Q: How does a small helical binder grip a surface where greasy side chains lie among charged ones, mostly acidic? The target is a bacterial DUF2294 domain-containing protein.

Target sequence: MENSSHFEEEKKTIAHFAGIFLKQEFGFPPKSLKVLMDHDLVVIRVDNFLSPAEIEMGKEKRDTSLIHEMYSNLFNKVKSSLVDRINQITSKKTISSEISINIETRVLIMTFFLFTNLIEKE

Starting minibinder: GPEEQLKKAAEIVEEIQKKVADPDYIPEVENLIEEAKKILLDVAKKELSKEQRIRLLSLNHQARKLEYKRKVFKELYGN

Predicted starting complex, target first:
């Protein structure tokens, strides 16, 4: 059983790093980010990630795909840096990552799946 | 028109880039960021070509990053 205070410290450290890093790279609003964790999982959720101009563009369906493509490309350019820091903080290896971008709900979710010895031990 | 507005926004973003880390220009940079944001929002309401939509998104992204950089710099020097 993992110590809950240790788990909470890793979550706080990831939230601090991700808050600074993602604001630098994406310009996300300051109070928009939440981190959820489990033994094999890190989830970074960003609410209200769209700017007023992006919200206005997103009213047209043809433009939602352009916005989606932009954020997907940005994630692909920076995800190795996120993975490296998550691995360092958790002392685990990220085995896959993905991004979910919802223009209508204005929610962006990054998910990192971690390798853990508990899974390896059956 | 939208092309003229996008050119103006690009000029403003370039000026912000030159000044964002200079404490002597903090109030001017804030005004420039607000001006760029207003232009980009106004352009977003118009009928645009695909190329213009891509330029709009690029400039908007640059302005968002510069706004964050200015906030960090203001906290260090001007708060």

A: It has to cover nonpolar patches while offering partners to the polar groups beside them. All structures and binding effects here are predicted by computation, and none is measured in a laboratory.

In the starting model, the binder's second helix meets target P52, A53 and E56. Its third helix runs from target D63, past M57, L66 and I67, to E54 and the stretch from K23 to G27. This design is the initial baseline, and any variant that improves on the baseline replaces it.

Q: What happens when the binder takes A44R, E47I and L56N?

A: Predicted affinity falls sharply, and the baseline stays. Originally, binder A44 rests against target A53 and E56, loop residue E47 forms a salt bridge with target R62, and binder L56 touches target M57. The variant has no reliable modelled complex. Crowding, a lost charge pair or lost nonpolar contact could each contribute.

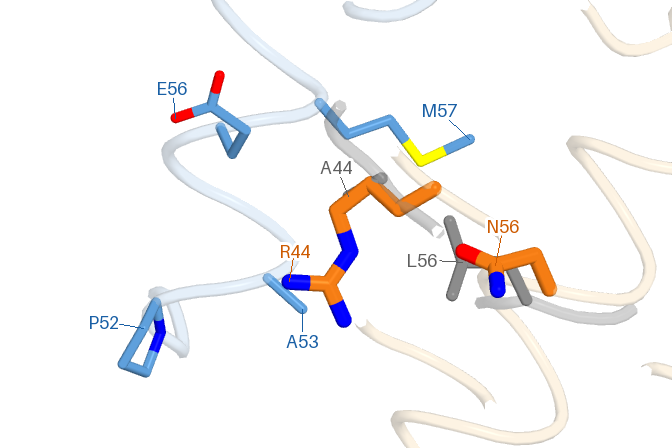
Binder A44R and L56N near target P52, A53, E56 and M57, with old side chains gray, new ones orange and target residues blue. Only one of the repeated predictions is pictured each time, with dashes for its possible hydrogen bonds; a bond that most other predictions lack is treated as absent in the text.

Q: And H61Q, in the third helix?

A: The predicted effect is positive, so Q61 enters the baseline. The histidine hydrogen-bonds to the backbone of target E25 and touches target F26 and L74, whereas the glutamine keeps only the L74 contact here. A flexible amide may fit more comfortably than a ring, but the contacts do not explain the gain.

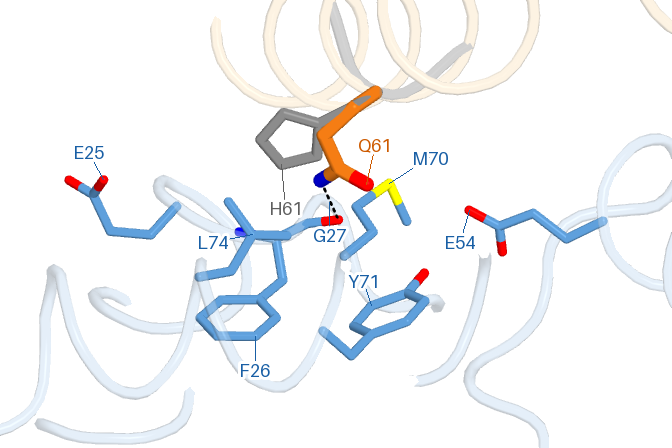
Binder H61Q with target E25, F26, G27 and L74 among the surrounding residues.

Q: What does S58A do on the same helix?

A: Predicted affinity is essentially unchanged, and the baseline keeps S58. Neither side chain makes lasting contact with the target, so the hydroxyl seems to matter little.

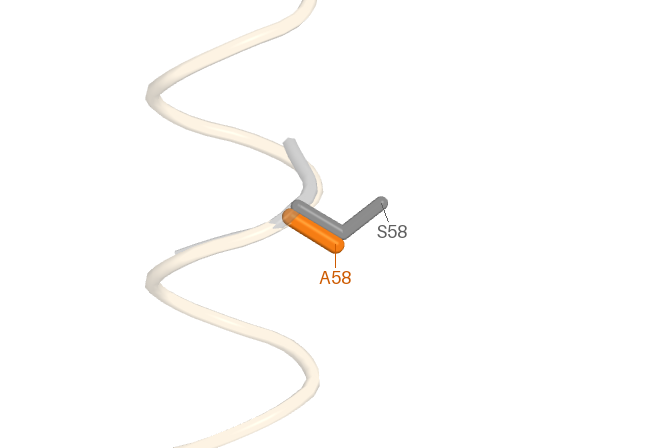
Binder S58A, with no target residue close enough to draw.

Q: How does the combination R53W, L57I and R64V fare?

A: The predicted effect is strongly negative, and none is kept. In the baseline, binder R53 pairs with target D63, and binder L57 nestles among target M57, L66, I67 and M70. Binder R64 forms a salt bridge with target E54 and hydrogen-bonds to target Y71 and the backbone of G27 and F49.

The variant cannot be placed with confidence. It removes both positive charges and reshapes the leucine, so the blame cannot be divided.

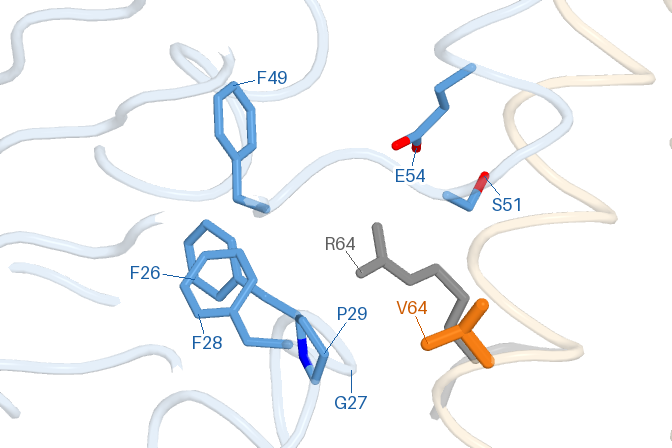
Binder R64V, laid onto the earlier design's pose, near target G27, F49, S51 and E54.

Q: What about K50W, L57V and K65N?

A: Predicted affinity drops steeply, leaving the baseline as it is. Binder K50 only grazes target L66 beforehand, L57 fills the nonpolar patch, and binder K65 lies against target E25. No dependable arrangement emerges for the variant. Valine's shorter reach may leave the patch underfilled, though either other substitution could be responsible.

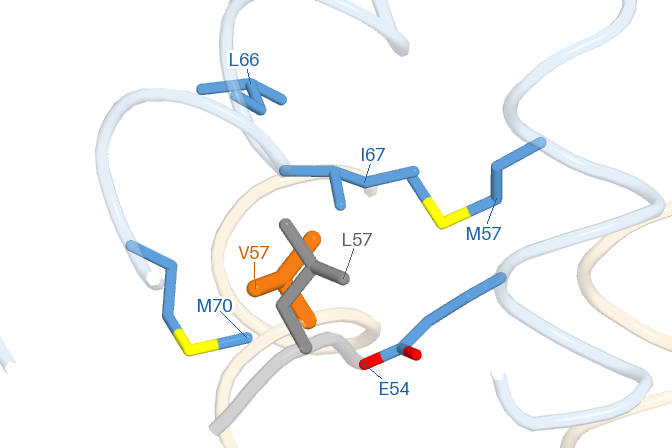
Binder L57V beside target M57, L66, I67 and M70.

Q: What comes of A21N, R53K and L76I?

A: Predicted affinity rises, and all three are carried forward. Binder K53 preserves the salt bridge to target D63 and the contacts with target M57 and L66. Unlike the arginine, it is not close to the positive target R62 in this model, which may ease repulsion. Meanwhile, binder L56 loses contact with target M57.

Binder positions 21, in a loop, and 76, in the third helix, stay off the interface. Even so, this round cannot credit K53 alone.

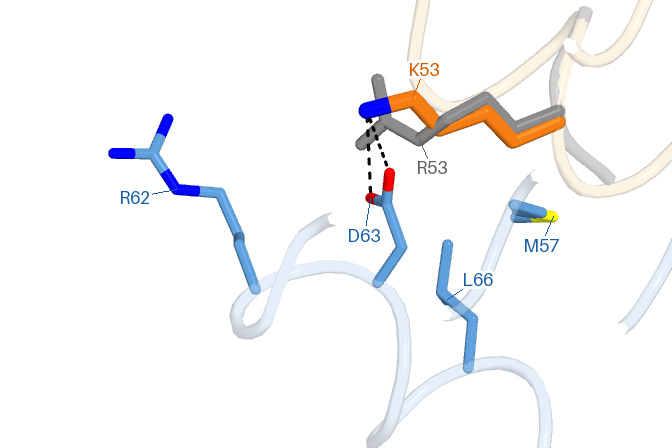
Binder R53K among target M57, R62, D63 and L66.

Q: Suppose that charge is reversed, with K53E?

A: The predicted effect is negative, so K53 stays. The glutamate still touches target M57 and L66, but trades the salt bridge with target D63 for one with R62. Binder A44 gains a backbone hydrogen bond to target R62, and binder I54 and L56 reach target L66 and M57, respectively. These additions do not compensate, which suggests that pairing with D63 is worth more.

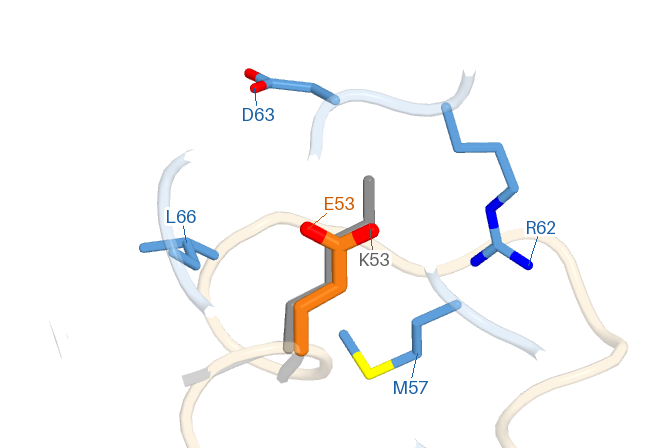
Binder K53E with target M57, R62, D63 and L66.

Q: What does this next round, R70M, show?

A: The predicted effect is neutral, and R70 remains. This position in the binder's third helix has no persistent target partner with either side chain, which probably explains why its charge is dispensable.

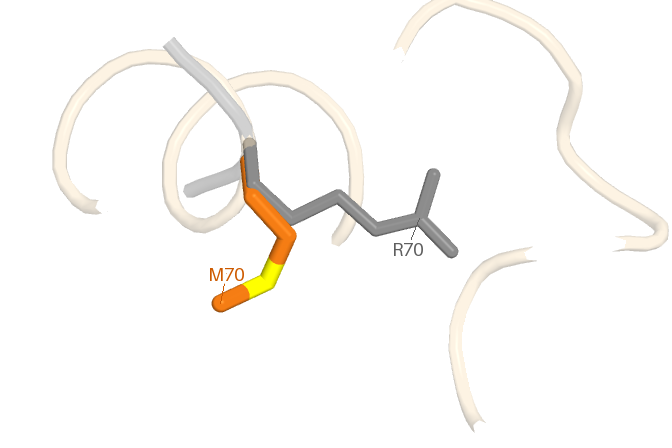
Binder R70M, with no target residue near enough to appear.

Q: And R64V by itself?

A: Predicted affinity falls, and the baseline retains R64. Valine touches only target G27. The salt bridge with target E54 disappears, as do the contact with S51 and the hydrogen bonds to Y71 and the target backbone. A short hydrocarbon has no way to satisfy these polar groups, the likely reason for the loss.

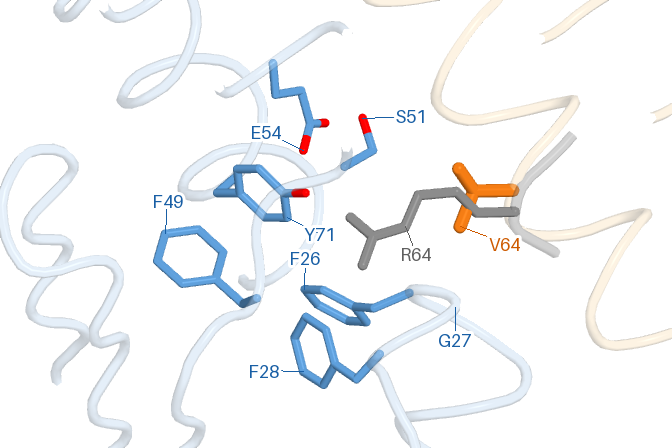
Binder R64V near target G27, F49, S51, E54 and Y71.

Q: How does V43A do, in the second helix?

A: Predicted affinity holds about level, so V43 stays. Neither residue steadily engages the target. Elsewhere, binder L56 regains target M57 while binder L57 loses target M70, with no evident net consequence.

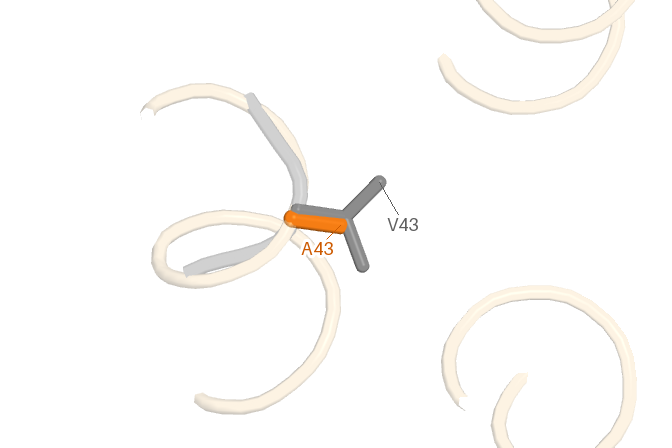
Binder V43A, with no target residue within drawing range.

Q: What about K45R?

A: There is no appreciable predicted effect, and K45 is retained. Both side chains lie along target E56 without forming a salt bridge, so these long, positive residues appear interchangeable here.

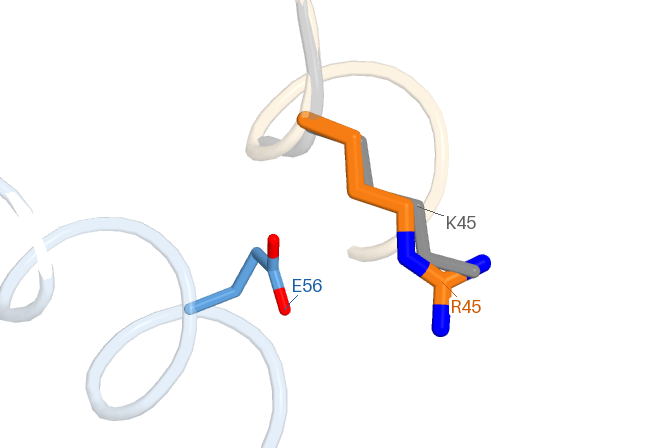
Binder K45R next to target E56.

Q: What follows from K65W?

A: A large fall in predicted affinity, so the baseline keeps K65. Tryptophan preserves the lysine's contact with target E25 and even adds a hydrogen bond to the backbone of target Q24, so the contacts do not account for the drop. Perhaps a bulky ring suits this polar edge poorly, or the positive charge near E25 is missed.

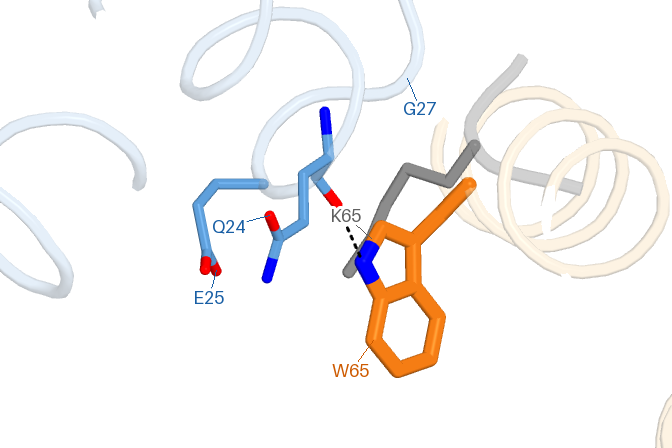
Binder K65W beside target Q24, E25 and G27.

Q: And A44V, R64K and K71N together?

A: Their predicted effect is positive, and all three join the baseline. Binder V44 touches target E56 and M57, where alanine touches A53 and E56, so it may cover more of the nonpolar patch. Binder K64 gives up the arginine's backbone hydrogen bonds and its contact with target S51, but still touches target G27 and bonds to E54 and Y71. Binder position 71 stays clear of the target.

No substitution is isolated, but the comparison with valine at 64 suggests that E54 and Y71 are the more important partners there.

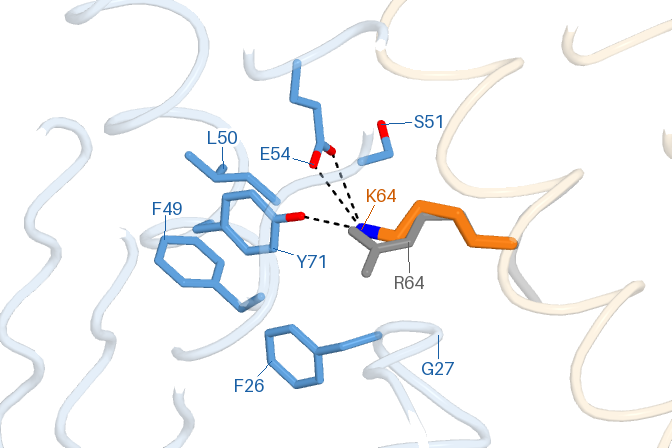
Binder R64K near target G27, F49, S51, E54 and Y71.

Q: How do K53Q, L57I and Y68E turn out?

A: Predicted affinity falls a long way, and all are discarded. Binder Q53 loses target D63 and M57, keeping only L66. Binder I57 still touches target M57 and L66 but exchanges I67 for M70. Binder E68 keeps the tyrosine's contact with target K23 and loses Q24.

Binder K64 gains a hydrogen bond to the backbone of target F49. The missing salt bridge and altered packing plausibly outweigh it, in unknown proportions.

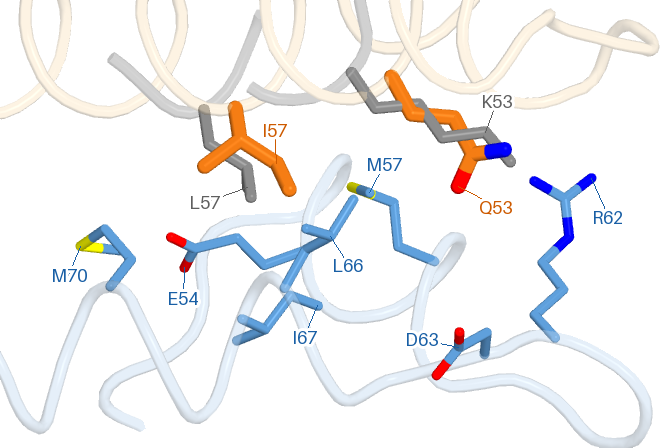
Binder L57I and K53Q with target M57, R62, D63, L66, I67 and M70.

Q: What does L57S do alone?

A: Its predicted effect is strongly negative, so L57 stays. Leucine contacts target M57, L66 and I67, while serine merely brushes M70. Binder K50 also loses target L66, although binder V44 picks up target A53 and binder K64 bonds to the backbone of target F49. A small polar side chain probably leaves the greasy patch unfilled.

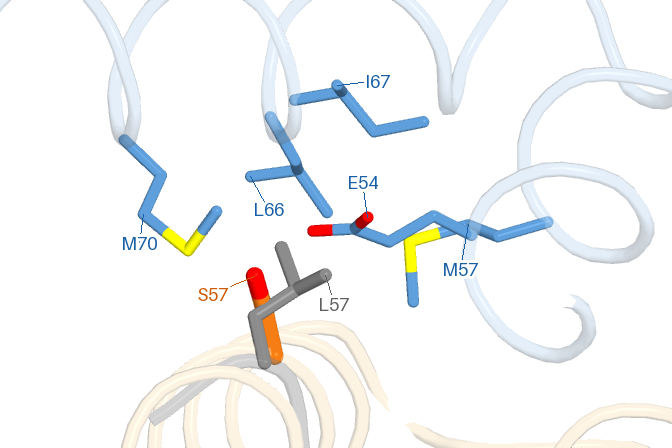
Binder L57S facing target M57, L66, I67 and M70.

Q: And a longer side chain there, L57R?

A: Predicted affinity plunges, and the baseline again keeps leucine. No trustworthy complex is modelled, so the new contacts are unknown. Arginine would bring a charge into the space among target M57, L66 and I67, where burial is likely costly. Length alone appears to be no substitute for a nonpolar fit.

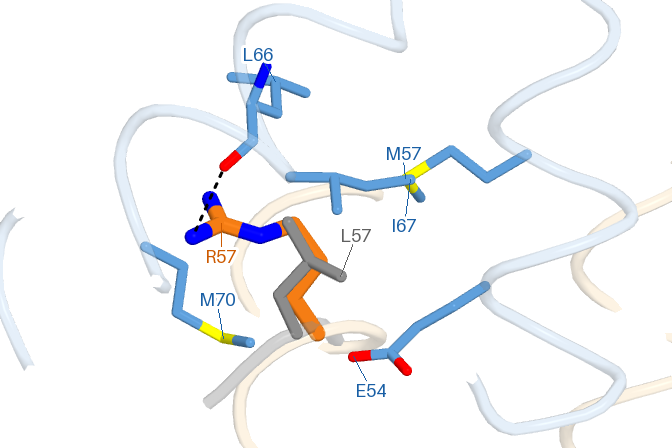
Binder L57R with target M57, L66, I67 and M70.

Q: What about K50E, K53R and K64E?

A: The predicted effect is large and negative, and the baseline stands. Binder E50 has only a faint version of the lysine's contact with target L66. Binder R53 keeps the salt bridge to target D63 but touches R62 instead of L66. Here lysine also lies near R62's like charge, which weakens the earlier idea that it avoids repulsion.

Binder E64 touches target G27, F28 and S51 but loses the bonds to E54 and Y71. Binder N60 and Q61 lose hydrogen bonds to target E54 and the F26 backbone, respectively, while binder L56 regains target M57. Placing an acid near E54 is a plausible cause, though it is not isolated.

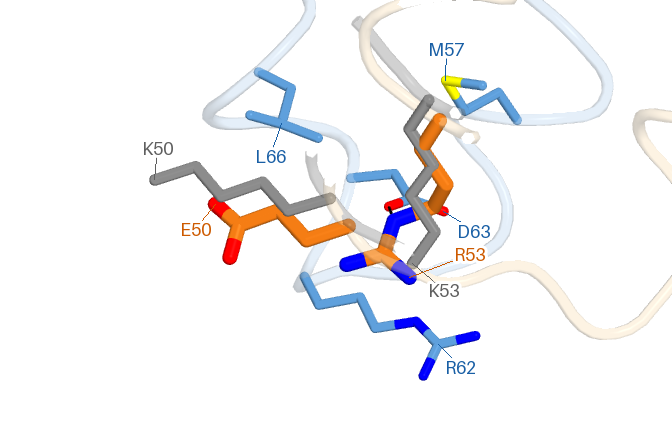
Binder K53R and K50E near target M57, R62, D63 and L66.

Q: Which design is best overall?

A: The one carrying A21N, A44V, R53K, H61Q, R64K, K71N and L76I. Its predicted affinity is far higher than that of the start, and its interface is modelled with confidence.

Final sequence: GPEEQLKKAAEIVEEIQKKVNDPDYIPEVENLIEEAKKILLDVVKKELSKEQKIRLLSLNQQAKKLEYKRNVFKEIYGN

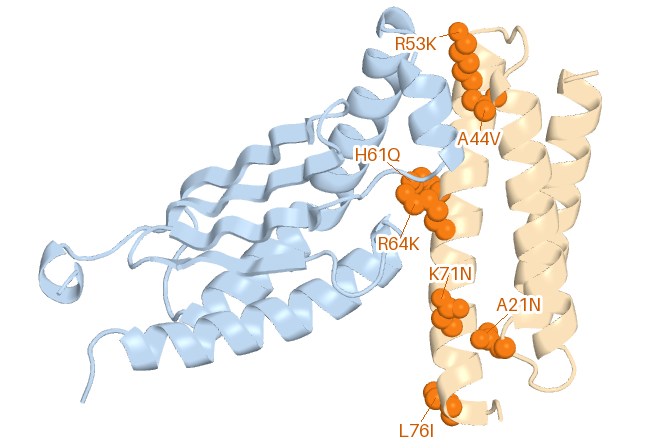
The whole final complex, with the target pale blue, the binder pale orange and side chains that differ from the start as orange spheres.

Q: So what does this target want from a binder?

A: The predictions favor a nonpolar center flanked by positive charges. Binder L57 fits against target M57, L66 and I67, with K53 pairing with target D63 on one side and K64 engaging target E54 and Y71 on the other. They also favor glutamine over histidine at binder 61, beside target F26 and L74, and lysine over tryptophan at 65.

Binder V44 accompanies a predicted gain, and 45 accepts lysine or arginine. Binder L41 against target P52, N60 bonding to target S51 and E54, K50 against target L66, and Y68 against target K23 and Q24 complete the interface, though none is tested alone.

The predictions argue against serine or arginine at binder 57, an acid at 53 and a short hydrocarbon at 64. Valine or isoleucine at 57 and an acid at 64 are also suspect, but appear only in combinations.